# Substitutions in a minibinder against PTS fructose transporter subunit IIB

The target is PTS fructose transporter subunit IIB from Bacillaceae.

Target sequence: MKQFKVLSICGSGTVTSTMVAEKVKEEMALRGISLTTNTGKPTEALSLAQTGQYDVVVHTSPLPEGDYGIPRISSISCLTGIGEEEFFDEVEETLKSLS

Starting binder: SPEEEEILAGLDEEELLDVFDYLVSKLEKENKDNKAVRFEMNEVRDLKETDLEKAEDILQKLLREYADDGDDEFIRIIRILLVLVRILRERQN

Computed backbone of the complex, before any changes:
């Protein structure tokens, strides 16, 4: 059974990026998708993505330009609760496409 | 909600502006056949960086005009936009 790896990036701090990561992990588990998460800052996002350790980046802030090599999905919806279902649908579709 | 306002108050300016733009775009998409709403949302988008007092006035007017409970998400988004404007205005002072 494949377990995906998600990188959560927020500019405002570790509390926000962790909250987003927990929301993603919990919702994907309800949809039958197992994942682990890590958090980081926008300035670390490119180098972390290039390690090859992650399947997708979710982010609330703009990311530096570069070749990430993995999908990047805005997680802004998690900050307000507006559009969260669409965000989780996109995460699910993205992770399933990697199988 | 008070929880949502606390989260928003902790965001950096780039994140606040991105949330603002996301919500404005969502209202524009959901109201494609309402030209007045689309025009005012486009105006508010520009004003968030040039005249926050005027942006707030427009959003308060929209809230009054659409206070009917028929579309709860529309009203909720307008209220979140108002919270964002107030946070941005406080940071200018």
């Amino acid at each position: 059974m494949k377990q995906f790896k998600v990188l959560s990036i927020c500019g405002s701090g570790t509390v926000t990026s962790t909250m987003v990561a927990e929301k993603v992990k919990e919702e994907m588990a309800l949809r039958g998708i197992s994942l682990t998460t890590n958090t980081g800052k926008p300035t670390e996002a490119l180098s972390l993505a290039q390690t090859g350790q992650y399947d997708v980046v979710v982010h609330t802030s703009p990311l530096p330009e570069g070749d990430y090599g993995i999908p990047r999905i805005s997680s802004i919806s998690c900050l307000t609760g507006i559009g969260e279902e669409e965000f989780f649908d996109e995460v699910e579709e993205t992770l399933k496409s990697l199988s | 909600s008070p929880e949502e306002e606390e989260i928003l108050a902790g965001l950096d300016e780039e994140e606040l502006l991105d949330v603002f733009d996301y919500l404005v775009s969502k209202l524009e998409k959901e109201n494609k056949d309402n030209k007045a709403v689309r025009f005012e949302m486009n105006e508010v988008r520009d004003l968030k960086e040039t005249d926050l007092e005027k942006a707030e006035d427009i959003l308060q007017k929209l809230l009054r005009e659409y206070a009917d409970d028929g579309d709860d998400e529309f009203i909720r988004i307008i209220r979140i936009l108002l919270v964002l404007v107030r946070i941005l205005r406080e940071r200018q002072n």

Every structure and change in binding described here is computed rather than measured.

## Variant 1

The binder takes Leu11 to Pro, Glu15 to Thr, Tyr22 to Leu and Ile80 to Met. Leu11 rests on target Leu79, Glu15 hydrogen-bonds to target Gly11, Ser12 and Thr60, Tyr22 meets target Ile76 and Ser77, and Ile80 lies against target Thr80 and Ile82.

We'd expect far weaker binding than from the starting design, which remains the incumbent. No reliable pose emerges, and the blame cannot be apportioned among the substitutions.

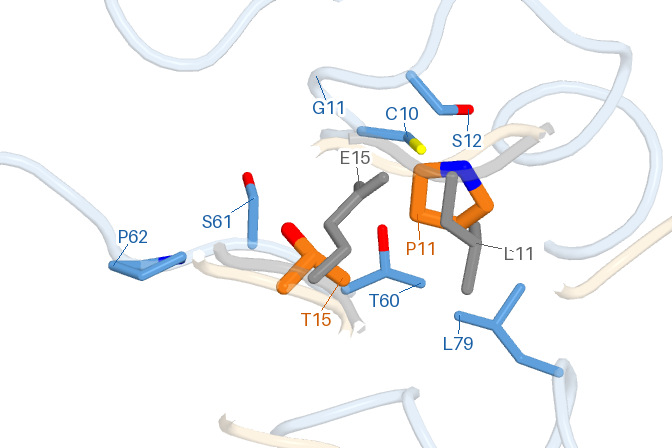
Glu15 to Thr and Leu11 to Pro near target Gly11, Ser12, Thr60 and Leu79, with old side chains gray, new ones orange and target residues blue. In every panel, a dashed line is a polar contact in that particular model; only those that persist from model to model count as bonds in the text.

## Variant 2

Leu11 to Tyr alters the binder loop residue that sits against target Leu79.

Predicted binding is severely impaired, and the model cannot place the binder with confidence. The site probably suits a compact aliphatic group, with little room for a ring and its hydroxyl.

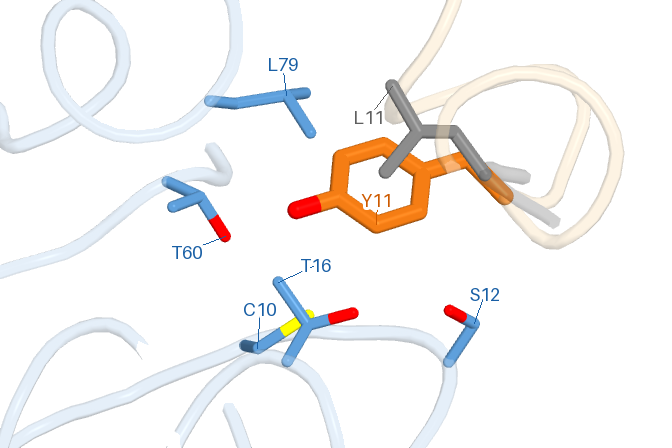
Leu11 to Tyr, with target Cys10, Ser12, Thr16, Thr60 and Leu79.

## Variant 3

Val19 to Ala trims a side chain in the binder's helix 2 that touches target Ile76.

The computed outcome is essentially flat, so the incumbent stays. Ala19 still reaches Ile76. Binder Tyr22 picks up target Ile82, while binder Arg76 and Ile80 let go of target Thr80. Valine's extra methyl groups seem to contribute little.

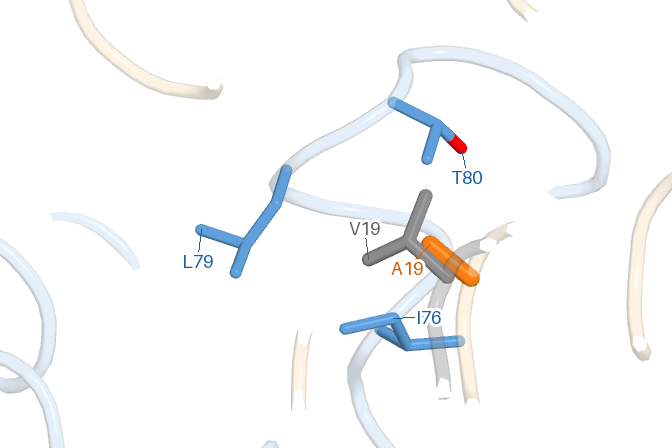
Val19 to Ala, with target Ile76, Leu79 and Thr80.

## Variant 4

Asp12 to Thr changes a binder loop residue that only grazes target Gly11 and Ser12.

This variant is predicted to bind more strongly, and it becomes the incumbent. Thr12 settles against Gly11. A small neutral side chain may fit this loop better than a carboxylate, particularly with the binder's acidic Glu15 already there.

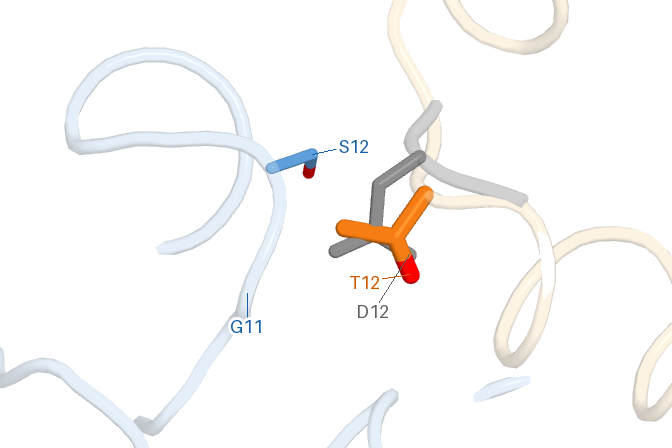
Asp12 to Thr, with target Gly11 and Ser12.

## Variant 5

The substitutions are Glu4 to Arg, Glu14 to Gln, Lys26 to Glu and Thr50 to Ser. Glu4, in helix 1, brushes target Thr80. In helix 2, Glu14 lies on target Pro62 and Lys26 on target Ile82. Thr50 has no persistent target contact.

The target is predicted to be bound better, and all four substitutions pass into the new incumbent. Arg4 lies against Thr80 and hydrogen-bonds to its backbone. Gln14 and Glu26 keep their predecessors' partners, and Ser50 stays off the interface. Binder Tyr22 gains contact with target Ser77 and a hydrogen bond to the Ile82 backbone. Binder Leu23 reaches Thr80 as binder Arg76 and Ile80 release it. Arg4 is a plausible contributor, but this variant cannot separate the effects.

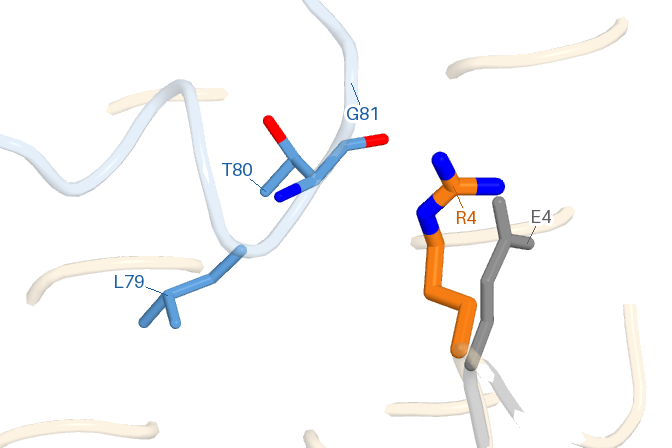
Glu4 to Arg, with target Leu79, Thr80 and Gly81.

## Variant 6

Here we have Ile7 to Tyr, Gln14 to Met, Glu15 to Asp and Val19 to Gln. In the incumbent, these residues meet the target at Met19, Pro62, the Gly11 and Thr60 loops, and Ile76, respectively.

The modelled complex is likely far looser, with no dependable pose, and the incumbent stands. Aspartate may be too short for Glu15's hydrogen bonds, and glutamine too polar for Ile76, though neither is tested alone here.

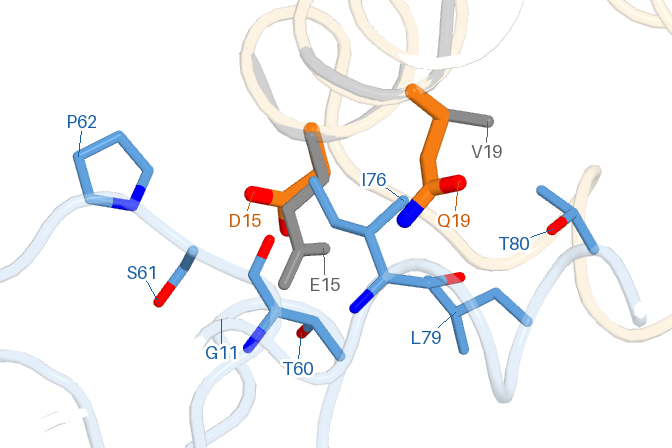
Glu15 to Asp and Val19 to Gln, laid onto the earlier design's pose, with target Gly11, Thr60, Pro62 and Ile76.

## Variant 7

Helix 2 receives Asp18 to Leu, Val19 to Tyr, Tyr22 to Trp and Glu26 to Trp. Asp18 skims target Pro62 and Ile76, Val19 touches that same isoleucine, Tyr22 spans target Ile76, Ser77 and Ile82, and Glu26 leans on target Ile82.

We'd expect much weaker binding than the incumbent's, even though the new residues all find partners. Leu18 contacts Pro62 and Ile76, Tyr19 extends to target Leu79 and hydrogen-bonds to target Thr80, and Trp26 adds target Gly83. However, the hydrogen bonds from binder positions 4, 22 and 76 to the target backbone disappear. The combined bulk may keep the helices from seating properly.

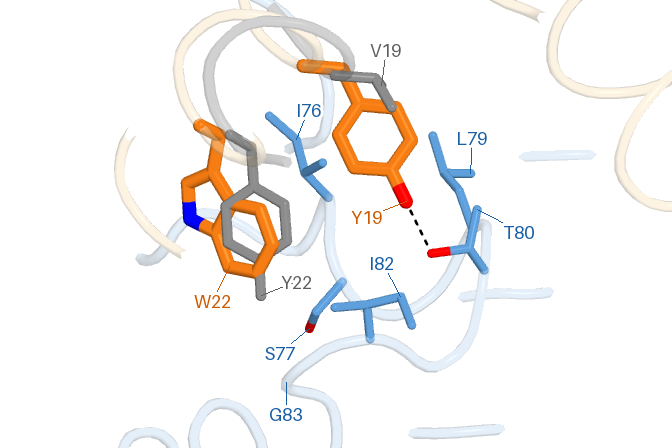
Tyr22 to Trp and Val19 to Tyr, with target Ile76, Ser77, Leu79, Thr80 and Ile82.

## Variant 8

Glu26 to Ser shortens a binder side chain lying against target Ile82.

Predicted binding is about unchanged, and the incumbent keeps Glu26. Ser26 hardly reaches Ile82, while binder Thr12 gains contact with target Ser12. Position 26 appears peripheral, perhaps because other binder residues already cover that isoleucine.

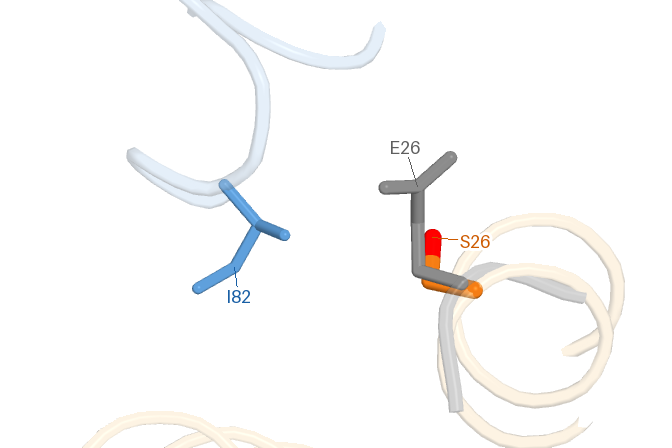
Glu26 to Ser, with target Ile82.

## Variant 9

This variant combines Leu8 to Lys, Tyr22 to Lys, Glu26 to Val and Ile80 to Met. Leu8, in helix 1, only just reaches target Leu79. The others, including Ile80 from helix 5, all touch target Ile82, and Tyr22 also covers target Ile76 and Ser77.

The computed outcome is strongly negative, with no credible pose, so nothing is kept. Placing lysines beside hydrophobic target residues could be costly, but the cause is unresolved.

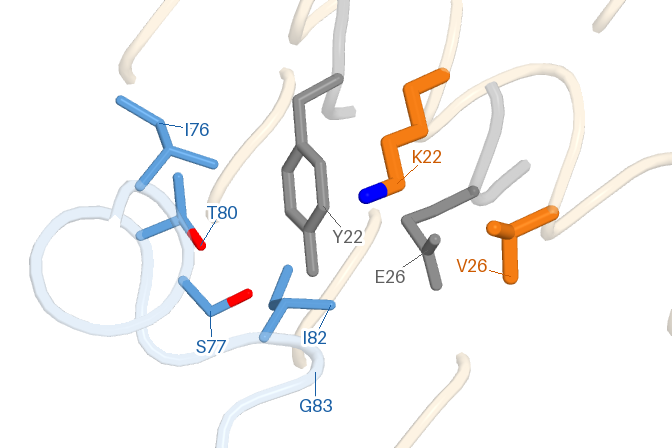
Tyr22 to Lys and Glu26 to Val, with target Ile76, Ser77 and Ile82.

## Variant 10

Tyr22 to Gln replaces the ring that lies across target Ile76, Ser77 and Ile82 and hydrogen-bonds to the Ile82 backbone.

This variant is expected to bind more weakly than the incumbent and is set aside. Gln22 keeps Ile76 and hydrogen-bonds to Ser77, but loses Ile82. Binder Arg76 also loses its hydrogen bond to the backbone of target Gly81. Tyrosine probably serves better because it offers both a broad nonpolar face and a well-placed hydroxyl.

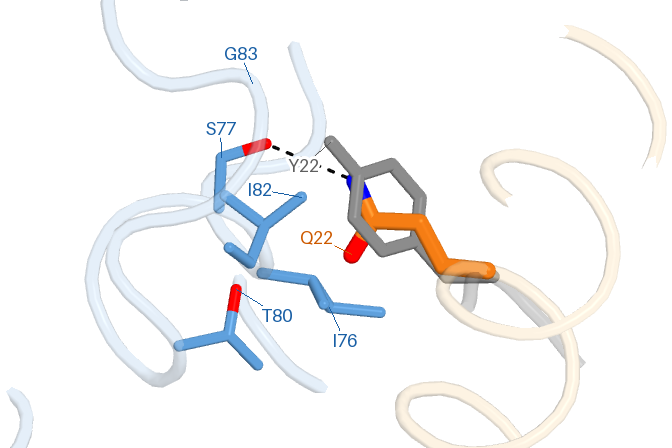
Tyr22 to Gln, with target Ile76, Ser77 and Ile82.

## Variant 11

Ile7 to Met changes the helix 1 residue resting on target Met19.

The target is predicted to be bound less well, so Ile7 stays. Met7 retains Met19, reaches target Lys23 and Leu79, and hydrogen-bonds through its backbone to target Thr16. Neighboring binder residues gain contacts too. Meanwhile binder Gln14 leaves target Pro62, and binder Glu15 loses its contact with target Gly11 and its bond to the target Ser12 backbone. Helix 1 seems to draw closer at the expense of helix 2.

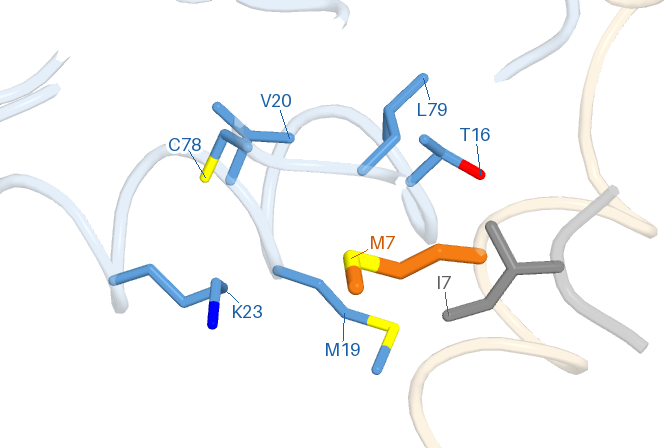
Ile7 to Met, with target Thr16, Met19, Lys23 and Leu79.

## Variant 12

Arg4 to Val replaces the binder residue that lies along target Thr80 and hydrogen-bonds to its backbone.

The modelled complex is likely looser than the incumbent's, and Arg4 is retained. Val4 still touches Thr80, and binder Ile7 gains target Leu79, but the hydrogen bond is gone. Nonpolar contact apparently cannot replace arginine's long donor side chain.

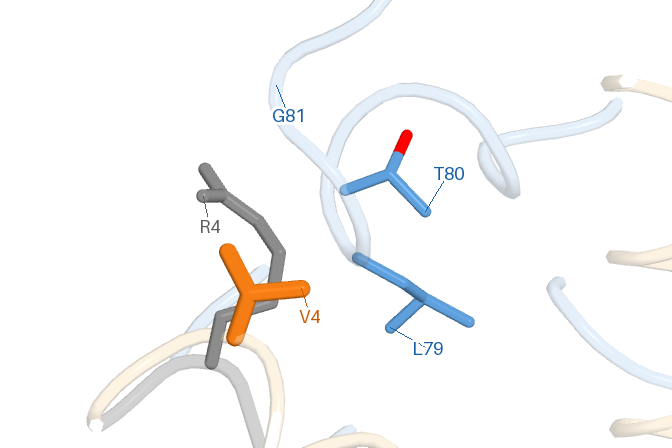
Arg4 to Val, with target Leu79, Thr80 and Gly81.

## Variant 13

Leu8 to Lys is now made alone, at a binder position that only grazes target Leu79.

We'd expect far weaker binding than the incumbent's, and the pose becomes uncertain. This substitution would have been enough to account for variant 9. So slight a contact hardly explains the result, though Leu8 may help hold the binder's own helices together.

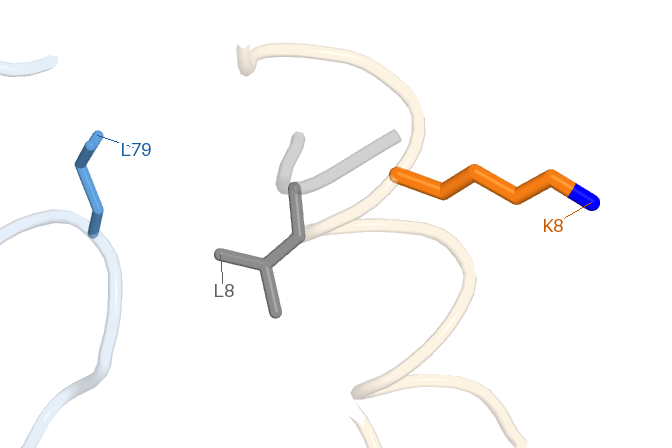
Leu8 to Lys, with target Leu79.

## Variant 14

The binder takes Leu11 to Phe, Gln14 to Arg, Glu15 to Ala and Tyr22 to Pro. Leu11 touches target Leu79 and Gln14 target Pro62. Glu15 hydrogen-bonds to target Gly11, Ser12 and Thr60, and Tyr22 to target Ile82.

Predicted binding is badly impaired, no trustworthy pose remains, and the incumbent holds. There are several suspects: another ring at position 11, the missing carboxylate, and a proline likely to disrupt helix 2.

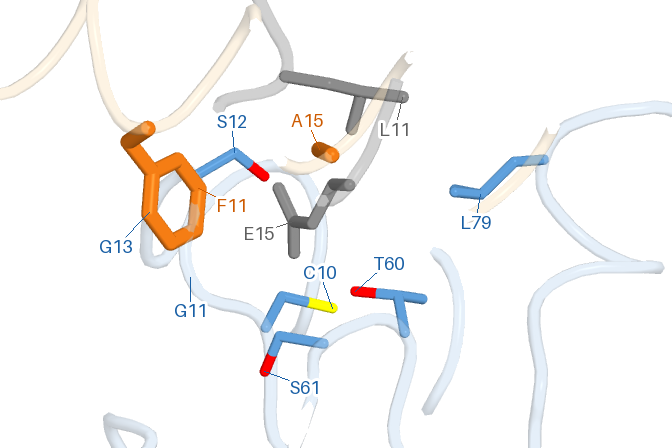
Glu15 to Ala and Leu11 to Phe, laid onto the earlier design's pose, with target Gly11, Ser12, Thr60 and Leu79.

## Variant 15

Glu15 to Thr is made by itself. Glu15 nestles against target Gly11, Thr60 and Ser61, hydrogen-bonding to Thr60 and to the backbone of target Gly11 and Ser12.

The computed outcome is strongly negative, and Glu15 stays. Thr15 manages only a hydrogen bond to Ser12. Binder Thr12, Gln14 and Tyr22 lose contacts, and binder Arg4 moves near the like charge of target Lys23. The loop's backbone amides probably favor a carboxylate with glutamate's reach, which fits the poor predictions for every variant altering this position.

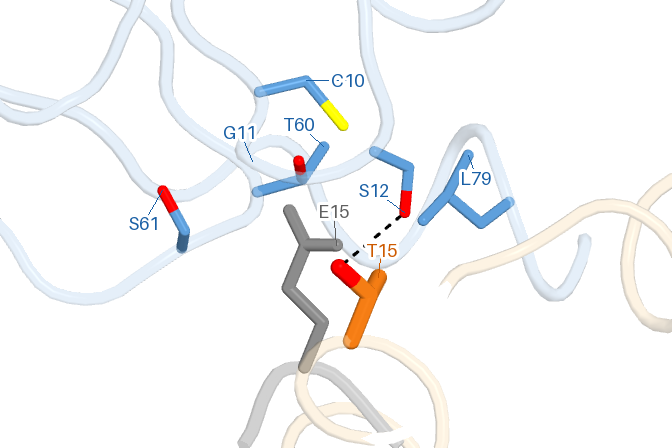
Glu15 to Thr, with target Gly11, Ser12, Thr60 and Ser61.

## Variant 16

Asp18 to His enlarges a helix 2 residue that skims target Pro62 and Ile76.

This variant is predicted to bind more weakly than the incumbent, which keeps Asp18. His18 makes fuller contact with both target residues and adds target Ser61. However, binder Tyr22 loses target Ser77 and its bond to the target Ile82 backbone, and binder Thr12 shifts from target Gly11 to Ser12. As in variant 7, added bulk may push helix 2 out of position.

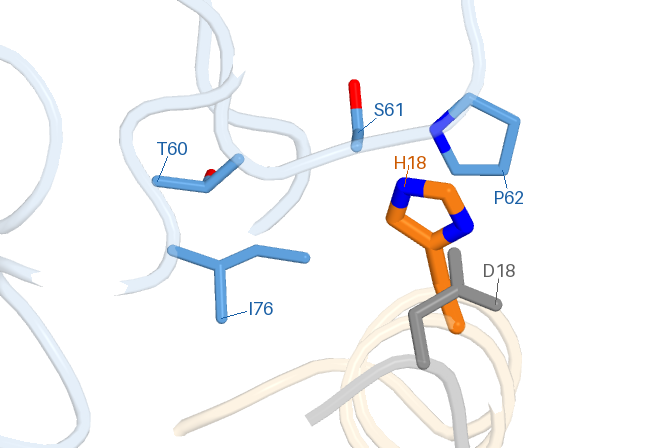
Asp18 to His, with target Ser61, Pro62 and Ile76.

## Variant 17

Arg4 to Gly removes the binder side chain that contacts target Thr80 and hydrogen-bonds to its backbone.

The target is predicted to be bound less well, and Arg4 remains. Gly4 makes no lasting target contact and may also destabilize helix 1. Together with the valine result, this suggests that arginine's hydrogen bond matters.

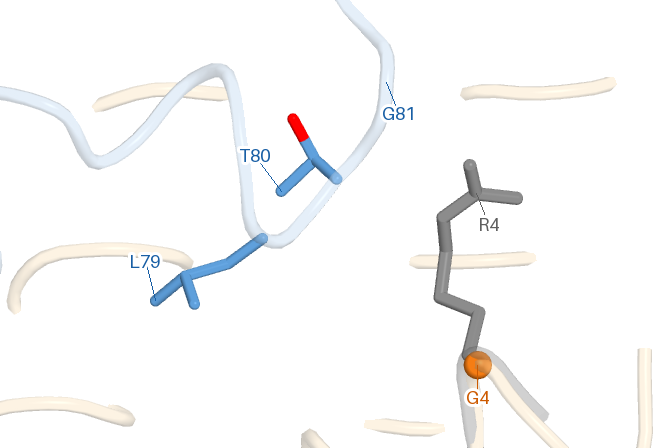
Arg4 to Gly, with target Leu79, Thr80 and Gly81.

## What the target wants

The best design is variant 5, carrying Glu4 to Arg, Asp12 to Thr, Glu14 to Gln, Lys26 to Glu and Thr50 to Ser. Its interface is confidently modelled, and it is predicted to bind far better than the starting design.

Final binder: SPEREEILAGLTEQELLDVFDYLVSELEKENKDNKAVRFEMNEVRDLKESDLEKAEDILQKLLREYADDGDDEFIRIIRILLVLVRILRERQN

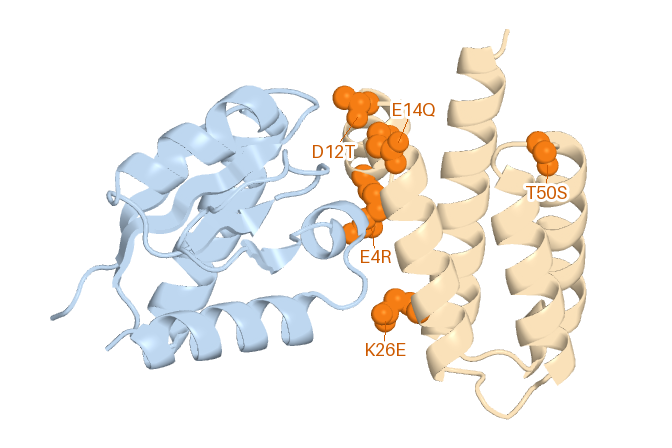
The final complex, with the target pale blue, the binder pale orange and side chains that differ from the start as orange spheres.

The predictions favor a binder that hydrogen-bonds to the target's backbone. Glu15 serves the target's Gly11 and Ser12 loop as well as its Thr60, with a small neutral Thr12 alongside. Arg4 reaches the backbone of target Thr80, and Tyr22 that of target Ile82 while its ring covers target Ile76.

Around these, the predictions favor compact aliphatic side chains: Ile7 against target Met19, Leu11 against target Leu79, and leucine at position 8. Binder Leu23, Ile77 and Ile80 surround target Ile82, and binder Arg76 bonds to target Gly81, though none is tested alone. Positions 19 and 26 tolerate smaller residues.

The predictions argue against shortening Glu15 or Arg4, losing Tyr22, or introducing lysine at position 8, a ring at 11, methionine at 7 or bulk at 18. Extra contacts do not help the modelled binding when they cost the hydrogen bonds to the target's backbone.